Designing an antibody Fv against a bacterial hemin receptor

Target, the hemin receptor: MTPQQTELIQQSFAKVVPIADQAAVLFYDRLFEIAPDVKPMFHDADMAEQRRKLMETLGIVVTGLSRLETVLPAASALAKRHVGYGAKDEHYPIVGSALPWTLEKGLSEAWNPELADAWTTAYGTLSGYMISEAHGAQAAE

Starting Fv: VH: QVQLVQSGAEVKKPGASVKVSCKASGYTFTDYFISWVRQAPGQGLEWMGWIFPSYDITNYAQKLQGRVTMTTDTSTSTAYMELRSLRSDDTAVYYCARIDLSSYWALDLWGRGTLVTVSS VL: DIQMTQSPSSVSASVGDRVTITCRASQGIIIFLAWYQQKPGKAPKLLIYAASILQSGVPSRFSGSGSGTDFTLTISSLQPEDFATYYCQQTKDDSLTFGGGTKVEIK

Here is the predicted structure of the unmutated complex.
């Protein structure tokens, strides 16, 4: 992550904050469209609560980007607790596809290839760490 | 009830050290950063540093580098701040406060403060 | 470190007055700013985070605005319990620096 990429992500996220619930609606609609087989995991879920948790998780990640090396373990642990489901490693690429699409629609004319690359890089870093930490925690048992 | 309970007031001489404790209750201690903030008499708030429990992850204010150490004991849900080589201008109320990442690093819960007086 | 400059350092006002407090960052902090209220002898209390989002339980007469470097806390109709010192704090980077404070006093 470059300092410029961090700035782009944080500025774009600030525009999403006022429309957070609408952005989360778009995210879950897209997720279920591209990966219908994950929809049963949410059968009895309170989707308003799930949307709120999604946006809080994004906020945790985004605000941590300027201090990423220091806070990545904390951000990973908190993100996993906020999501509260049995995510598998193969789910992270599906989320990684739905999230940039959602941001593109929510940010509209402010969305551009440089911003898309920044968000993809940030998500890849977080998801890679979350996968690694889960395997490390199992080994420590 | 969600709270941070700090240790009592201390009087120290210049050159000594002080260690202030901050016990968390009513929430999951390991989910939040703990920040330390001090306030000299009649003055504003000064951020000192933060720590994330369960990890050896700290960040200290530049002014205090080399003199401050922040630690936690997760078995007792307690954070500690030690300030060494005390000077008279270290006289202040020392607060612990919880950083809430979902409030974008705001300090959403505060202890009552611990007065540390440094006098010769 | 990002420096935070508050103004005014104090303001005298009457109950019912509209009070405006400003905070300026030495570099852009986007919306990552919090406001706190502190009464004498008490710990600070979080009022606003992310420049404009009210903390739970904070009365709606408090509002925050701004982005980038310039931020404002407004009390739309001052109440007796609002006489206190107000601090801004940047939450953009690790240093978490506070402004110097603004004391709101009874006129």
């Amino acid at each position: 992550m470059t300092p410029q990429q961090t700035e782009l992500i944080q500025q774009s996220f600030a525009k999403v904050v006022p429309i957070a619930d609408q952005a989360a609606v778009l995210f879950y609609d897209r997720l279920f469209e591209i990966a219908p087989d994950v929809k049963p995991m949410f059968h009895d879920a309170d989707m308003a609560e799930q949307r709120r948790k999604l946006m809080e998780t994004l906020g945790i990640v985004v605000t941590g980007l300027s201090r990423l090396e220091t806070v990545l373990p904390a951000a990973s642990a908190l993100a996993k607790r906020h999501v509260g489901y049995g995510a598998k490693d193969e789910h992270y690429p599906i989320v990684g596809s739905a999230l940039p699409w959602t941001l593109e629609k929510g940010l509209s004319e402010a969305w551009n290839p440089e911003l898309a690359d920044a968000w993809t890089t940030a998500y890849g870093t977080l998801s890679g760490y979350m996968i690694s930490e889960a395997h490390g925690a199992q080994a420590a048992e | 009830q969600v709270q941070l309970v700090q240790s009592g007031a201390e009087v120290k001489k210049p050159g000594a050290s002080v260690k202030v404790s901050c016990k968390a209750s009513g929430y999951t201690f390991t989910d939040y950063f703990i920040s330390w903030v001090r306030q000299a008499p009649g003055q504003g708030l000064e951020w000192m540093g933060w720590i994330f429990p369960s990890y050896d992850i700290t960040n200290y204010a530049q002014k205090l580098q080399g003199r401050v150490t922040m630690t936690t004991d997760t078995s007792t849900s307690t954070a500690y701040m030690e300030l060494r080589s005390l000077r008279s201008d270290d006289t202040a109320v020392y607060y612990c406060a919880r950083i809430d990442l979902s409030s974008y690093w705001a300090l959403d819960l505060w202890g009552r403060g611990t007065l540390v007086t440094v006098s010769s | 470190d990002i420096q935070m400059t508050q103004s005014p350092s104090s303001v005298s006002a009457s109950v019912g007055d509209r009070v405006t407090i400003t905070c300026r960052a030495s570099q852009g902090i986007i919306i990552f700013l919090a406001w706190y209220q502190q009464k004498p002898g008490k710990a600070p209390k979080l009022l606003i985070y992310a420049a404009s989002i009210l903390q739970s339980g904070v009365p709606s007469r408090f509002s925050g605005s701004g982005s980038g470097t310039d931020f404002t806390l407004t009390i739309s109709s001052l109440q007796p319990e609002d006489f206190a010192t107000y601090y801004c704090q940047q939450t953009k980077d690790d240093s978490l620096t506070f402004g110097g404070g603004t004391k709101v006093e009874i006129k």

Every structure and every judgment about binding here comes from computation, not from experiment.

Round 1 tries H:Leu101→Arg/L:Lys92→Gln, and predicted affinity decreases sharply. (H: and L: mark the heavy and light chains, each numbered sequentially; unprefixed residues are the target's.) In CDR-H3, H:Leu101 lies against Ile60 and Leu78, a greasy patch that probably suits a charged arginine poorly. In CDR-L3, L:Lys92 forms a salt bridge with Glu7, which neutral glutamine cannot reproduce. The variant has no reliable modelled placement, and either substitution could be responsible. The starting Fv remains the working design.

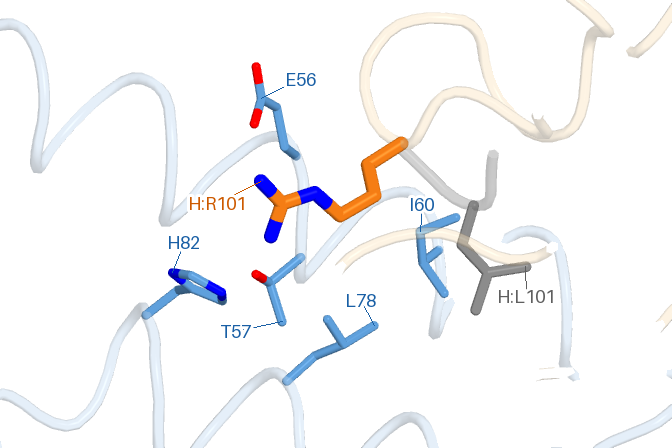
H:Leu101→Arg near Glu56, Ile60 and Leu78, with the old side chain in gray, the new one in orange and target residues in blue. Throughout, dashed lines are the polar contacts of just the one model drawn; some don't hold up in repeat predictions, and the text doesn't count them.

Round 2 makes H:Tyr55→Phe, which is predicted to be beneficial. This CDR-H2 ring keeps its contact with Pro73 and now also reaches Ala74. Nearby, H:Trp50 picks up Val71, H:Phe52 picks up Leu78 and H:Asn59 meets Leu68. Removing the hydroxyl may let the loop settle against this largely nonpolar helix. The variant becomes the working design.

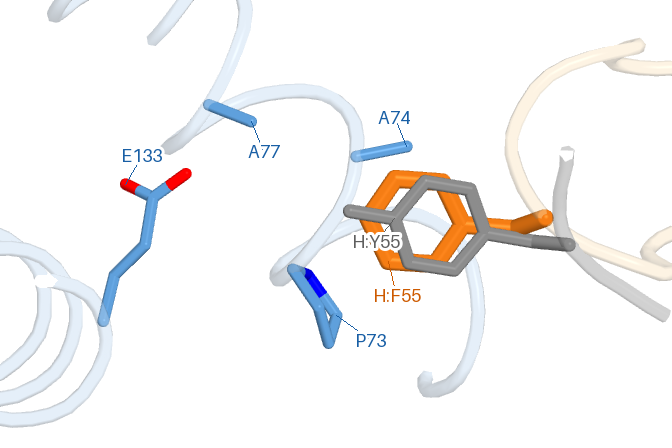
H:Tyr55→Phe beside Pro73, Ala74 and Ala77.

In round 3, H:Phe55→Tyr/H:Ser103→Arg, predicted affinity increases. The restored tyrosine touches Ala74 but not Pro73. In CDR-H3, H:Ser103 had no stable partner, whereas the long, positive arginine forms a salt bridge with Glu56. Both substitutions are carried forward. The working design now differs from the start only by H:Arg103, so the gain over the start belongs to that residue, plausibly through its new charge pair.

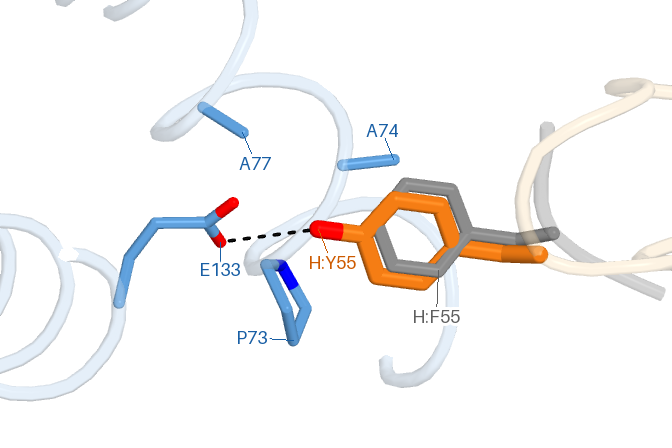
H:Phe55→Tyr beside Pro73, Ala74 and Ala77.

Round 4 tests L:Thr91→Val, and the change is predicted to be neutral. Both versions of this CDR-L3 residue hydrogen-bond to Arg67 through the binder's backbone. Valine has nearly the shape of threonine, and the missing hydroxyl seems to matter little. With nothing gained, threonine stays.

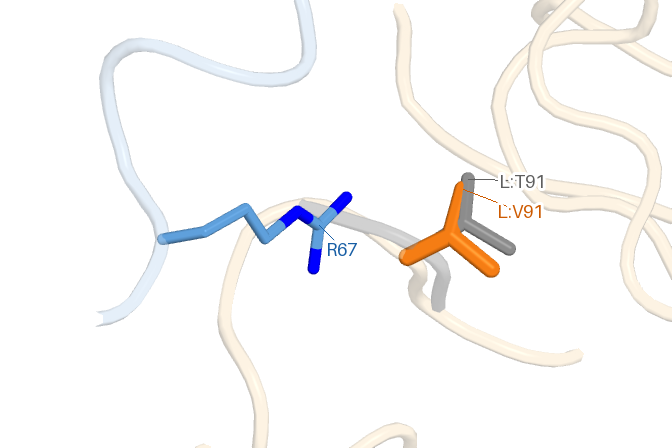
L:Thr91→Val next to Arg67.

The pair in round 5, H:Phe33→Ser/H:Arg103→Gly, is predicted to be very harmful. In the working design, H:Phe33 of CDR-H1 only grazes Val71 and Leu78, while H:Arg103 pairs with Glu56. Serine removes a large ring, and glycine gives up the salt bridge and may loosen CDR-H3. No dependable complex emerges, so the damage cannot be divided between them. Both are dropped.

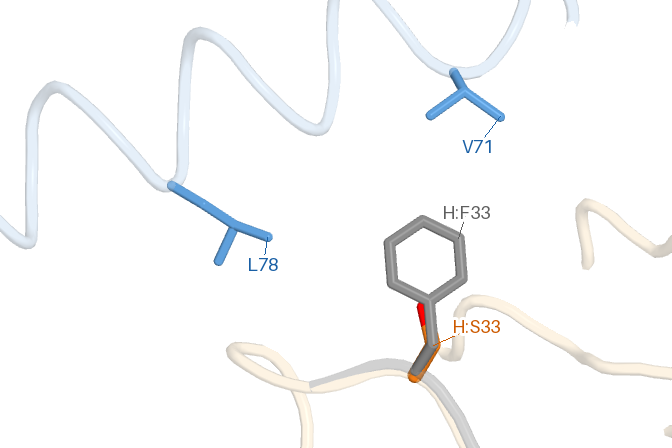
H:Phe33→Ser near Val71 and Leu78, with the variant laid onto the earlier design's pose.

With H:Trp105→Lys/L:Asp94→Tyr in round 6, predicted affinity falls steeply. Both original residues engage Arg67. H:Trp105 of CDR-H3 rests on it and on Val71, while L:Asp94 of CDR-L3 forms a salt bridge with it and a hydrogen bond to the backbone of Leu68. The pair removes a negative charge and adds a positive one beside this arginine, a likely mismatch, although the variant's placement is too uncertain to confirm it. The working design is unchanged.

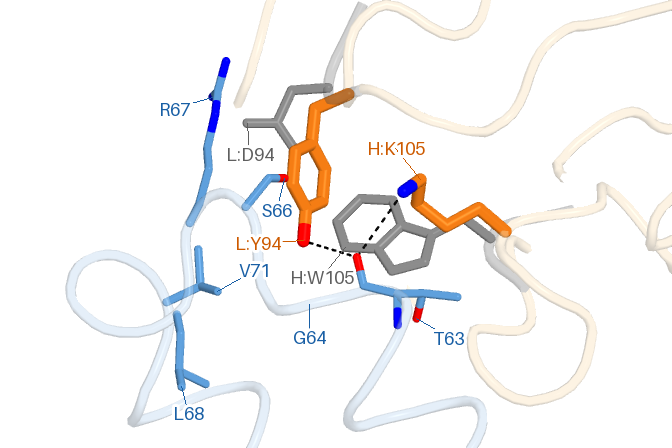
H:Trp105→Lys/L:Asp94→Tyr around Arg67, Leu68 and Val71.

Round 7 brings H:Ser102→Ala, which is predicted to be harmless. Either small side chain touches Ile60 from CDR-H3, suggesting that the hydroxyl is dispensable. L:Ile53 gains a contact with Val17, but there is no clear overall benefit, and serine is retained.

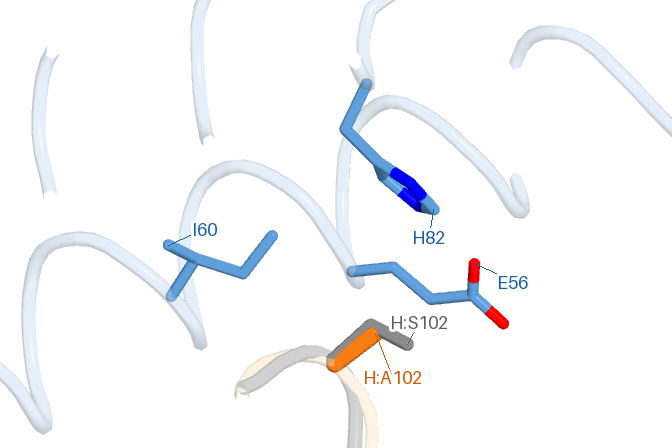
H:Ser102→Ala among Glu56, Ile60 and His82.

L:Lys92→Gly, in round 8, is predicted to be strongly deleterious. The lysine forms a salt bridge with Glu7, and its backbone hydrogen-bonds to Ser66. Glycine keeps neither and merely brushes Arg67. The heavy chain also suffers, with H:Tyr55 leaving Ala74 and H:Arg103 losing Glu56. The lysine may therefore help position the whole Fv, through its charge or by keeping CDR-L3 less flexible than glycine would. This loss could also have contributed in round 1. Lysine is kept.

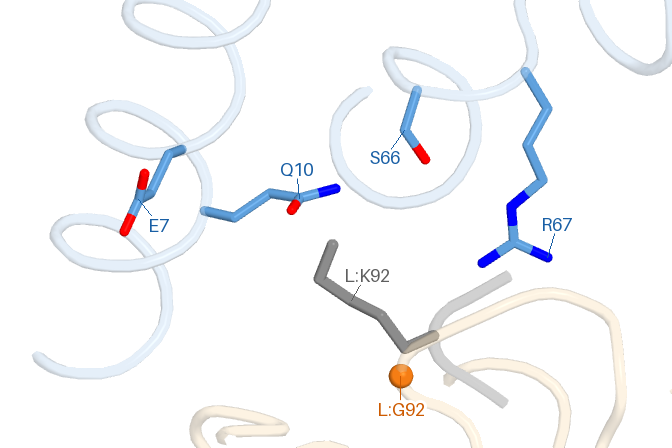
L:Lys92→Gly near Glu7, Gln10, Ser66 and Arg67.

Round 9 substitutes L:Phe32→Leu, and predicted affinity decreases greatly. The CDR-L1 phenylalanine spans Gln10 and Thr63, but leucine loses Gln10 and scarcely reaches Thr63. In CDR-H2, H:Trp50 slides from Val71 to Thr70, while H:Tyr55 and H:Asn59 lose their holds on Ala74 and Leu68. Hydrophobicity alone appears insufficient at a site that uses the reach and flat face of a ring, so phenylalanine stays.

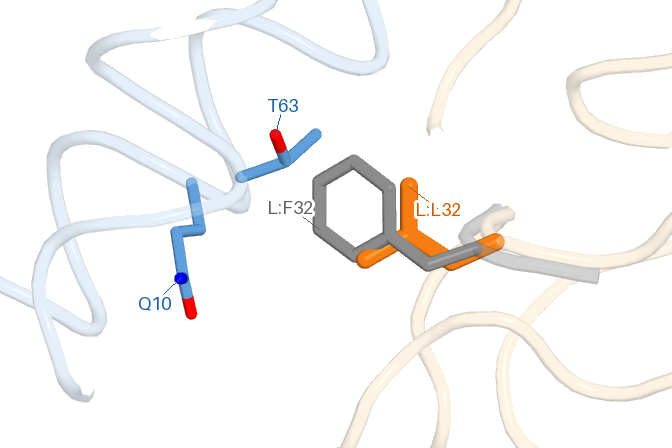
L:Phe32→Leu between Gln10 and Thr63.

In round 10, H:Tyr104→Leu is predicted to do substantial harm. The CDR-H3 tyrosine covers Phe13, Gly59 and Thr63, whereas leucine retains only Phe13. A glycine in a helix leaves a shallow hollow where a ring can lie close, and a shorter, branched side chain probably fills it badly. The neighbors slip too, H:Leu101 from Ala75 and H:Ser102 from Ile60. CDR-H2 loses Leu68, and its new contacts with Thr70, Pro73 and Ala77 do not compensate. The substitution is discarded.

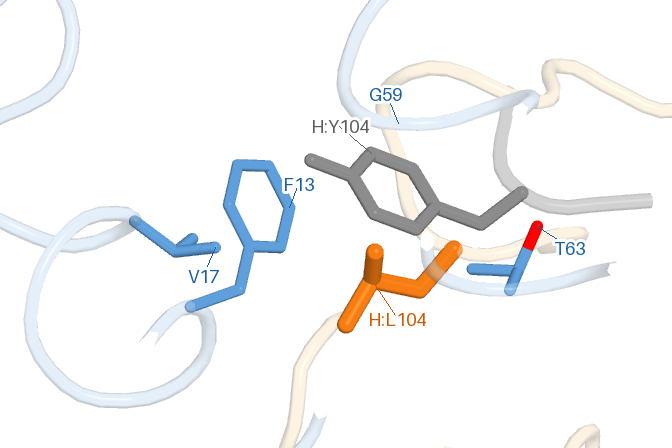
H:Tyr104→Leu near Phe13, Gly59 and Thr63.

Round 11 tries L:Leu96→Phe, and the result is a large drop in predicted affinity. Old and new side chains alike make only glancing contact with Arg67, so direct contacts do not explain it. The heavy chain shifts, however: H:Trp50 trades Val71 for Thr70, H:Phe52 loses Leu78 and H:Tyr55 loses Ala74, while H:Phe33 gains Ala74 and H:Ile57 gains Pro73. This end of CDR-L3 usually sits against the heavy chain, where extra bulk could disturb how the domains fit together. Leucine remains.

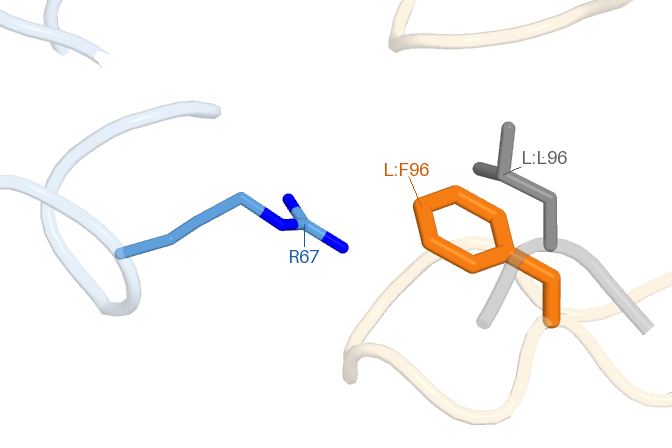
L:Leu96→Phe near Arg67.

For round 12, L:Asp93→Asn, predicted affinity is essentially unchanged. This CDR-L3 position hydrogen-bonds to Arg67 through its backbone, and asparagine does the same. Its negative charge thus seems unnecessary, perhaps because L:Asp94 supplies the salt bridge. The working design keeps aspartate.

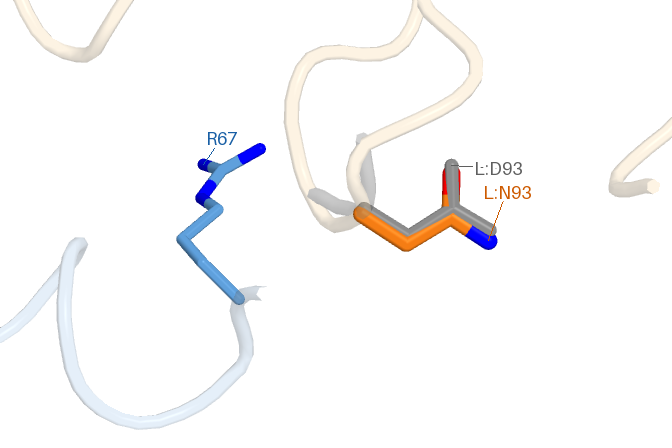
L:Asp93→Asn next to Arg67.

Round 13 combines H:Phe33→Leu/L:Ser52→Ala, which is predicted to be helpful. H:Phe33 was only skimming Val71 and Leu78, and the leucine has no lasting target contact. Neither serine nor alanine has one at position 52 in CDR-L2. Meanwhile Leu78 passes from H:Phe52 to H:Leu101. A smaller side chain at heavy position 33 may let CDR-H3 settle differently, but the contacts offer little explanation, and neither substitution is tested alone. Both enter the working design.

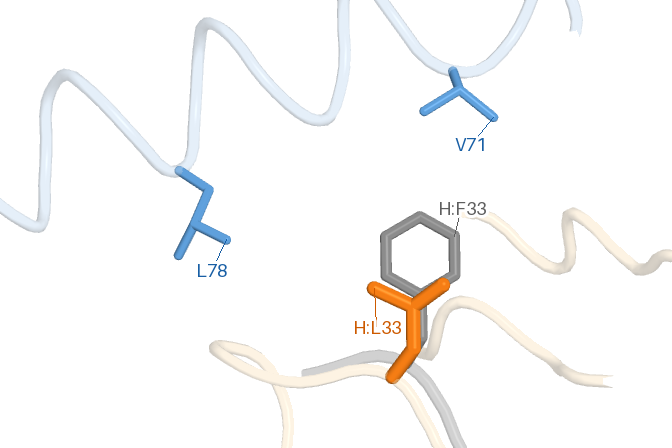
H:Phe33→Leu near Val71 and Leu78.

Round 14 introduces L:Ile30→Glu/L:Ile31→Arg, and the pair is predicted to be severely deleterious. In CDR-L1, L:Ile30 lies on Gln10 and Gln11, and L:Ile31 on Ala14 and Val17. These uncharged partners offer no countercharge, and the new glutamate might also be repelled by Glu7. The variant cannot be placed with confidence, so these reasons are tentative and the separate effects unknown. Both isoleucines stay.

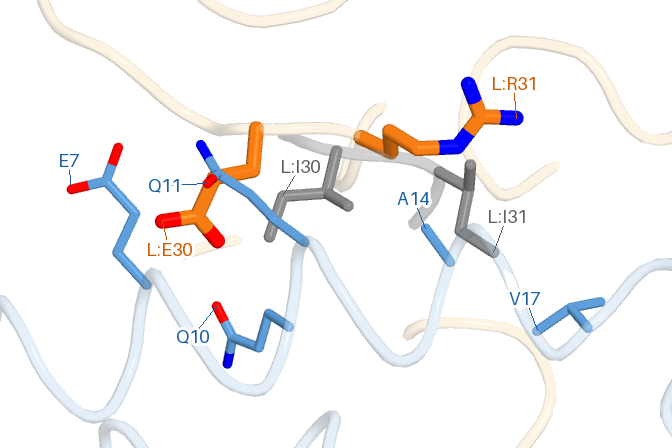
L:Ile30→Glu/L:Ile31→Arg along Glu7, Gln10, Gln11, Ala14 and Val17.

The best design overall is that of round 13, carrying H:Phe33→Leu/H:Ser103→Arg/L:Ser52→Ala. It has a confidently modelled interface and much higher predicted affinity than the starting Fv.

Final Fv: VH: QVQLVQSGAEVKKPGASVKVSCKASGYTFTDYLISWVRQAPGQGLEWMGWIFPSYDITNYAQKLQGRVTMTTDTSTSTAYMELRSLRSDDTAVYYCARIDLSRYWALDLWGRGTLVTVSS VL: DIQMTQSPSSVSASVGDRVTITCRASQGIIIFLAWYQQKPGKAPKLLIYAAAILQSGVPSRFSGSGSGTDFTLTISSLQPEDFATYYCQQTKDDSLTFGGGTKVEIK

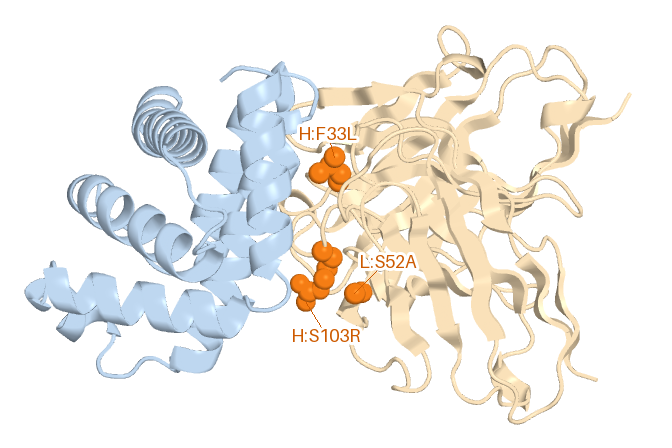
The final complex, with the target in pale blue, the binder in pale orange and the side chains that differ from the start as orange spheres.

Against this target, the predictions favor aromatic rings at H:Tyr104 and L:Phe32, which meet Thr63 and reach Phe13 and Gln10 respectively. They also favor positive side chains facing the target's glutamates: L:Lys92 at Glu7, and H:Arg103 at Glu56, even though Arg52 lies close by. Substitutions tested only in pairs suggest, less firmly, keeping H:Trp105 and the negative L:Asp94 around Arg67, the nonpolar H:Leu101 against Ile60, Ala75 and Leu78, and L:Ile30 and L:Ile31 along the helix from Gln10 to Val17.

There is more freedom at light positions 91 and 93, where the backbone holds Arg67 and similarly shaped side chains serve equally well. Heavy position 102 accepts serine or alanine, heavy 55 accepts tyrosine or phenylalanine, and heavy 33 need not be aromatic. The predictions argue against shrinking the rings beside Thr63, stripping the side chain from L:Lys92, enlarging L:Leu96 and, more tentatively, placing charges on the nonpolar patches or a lysine beside Arg67.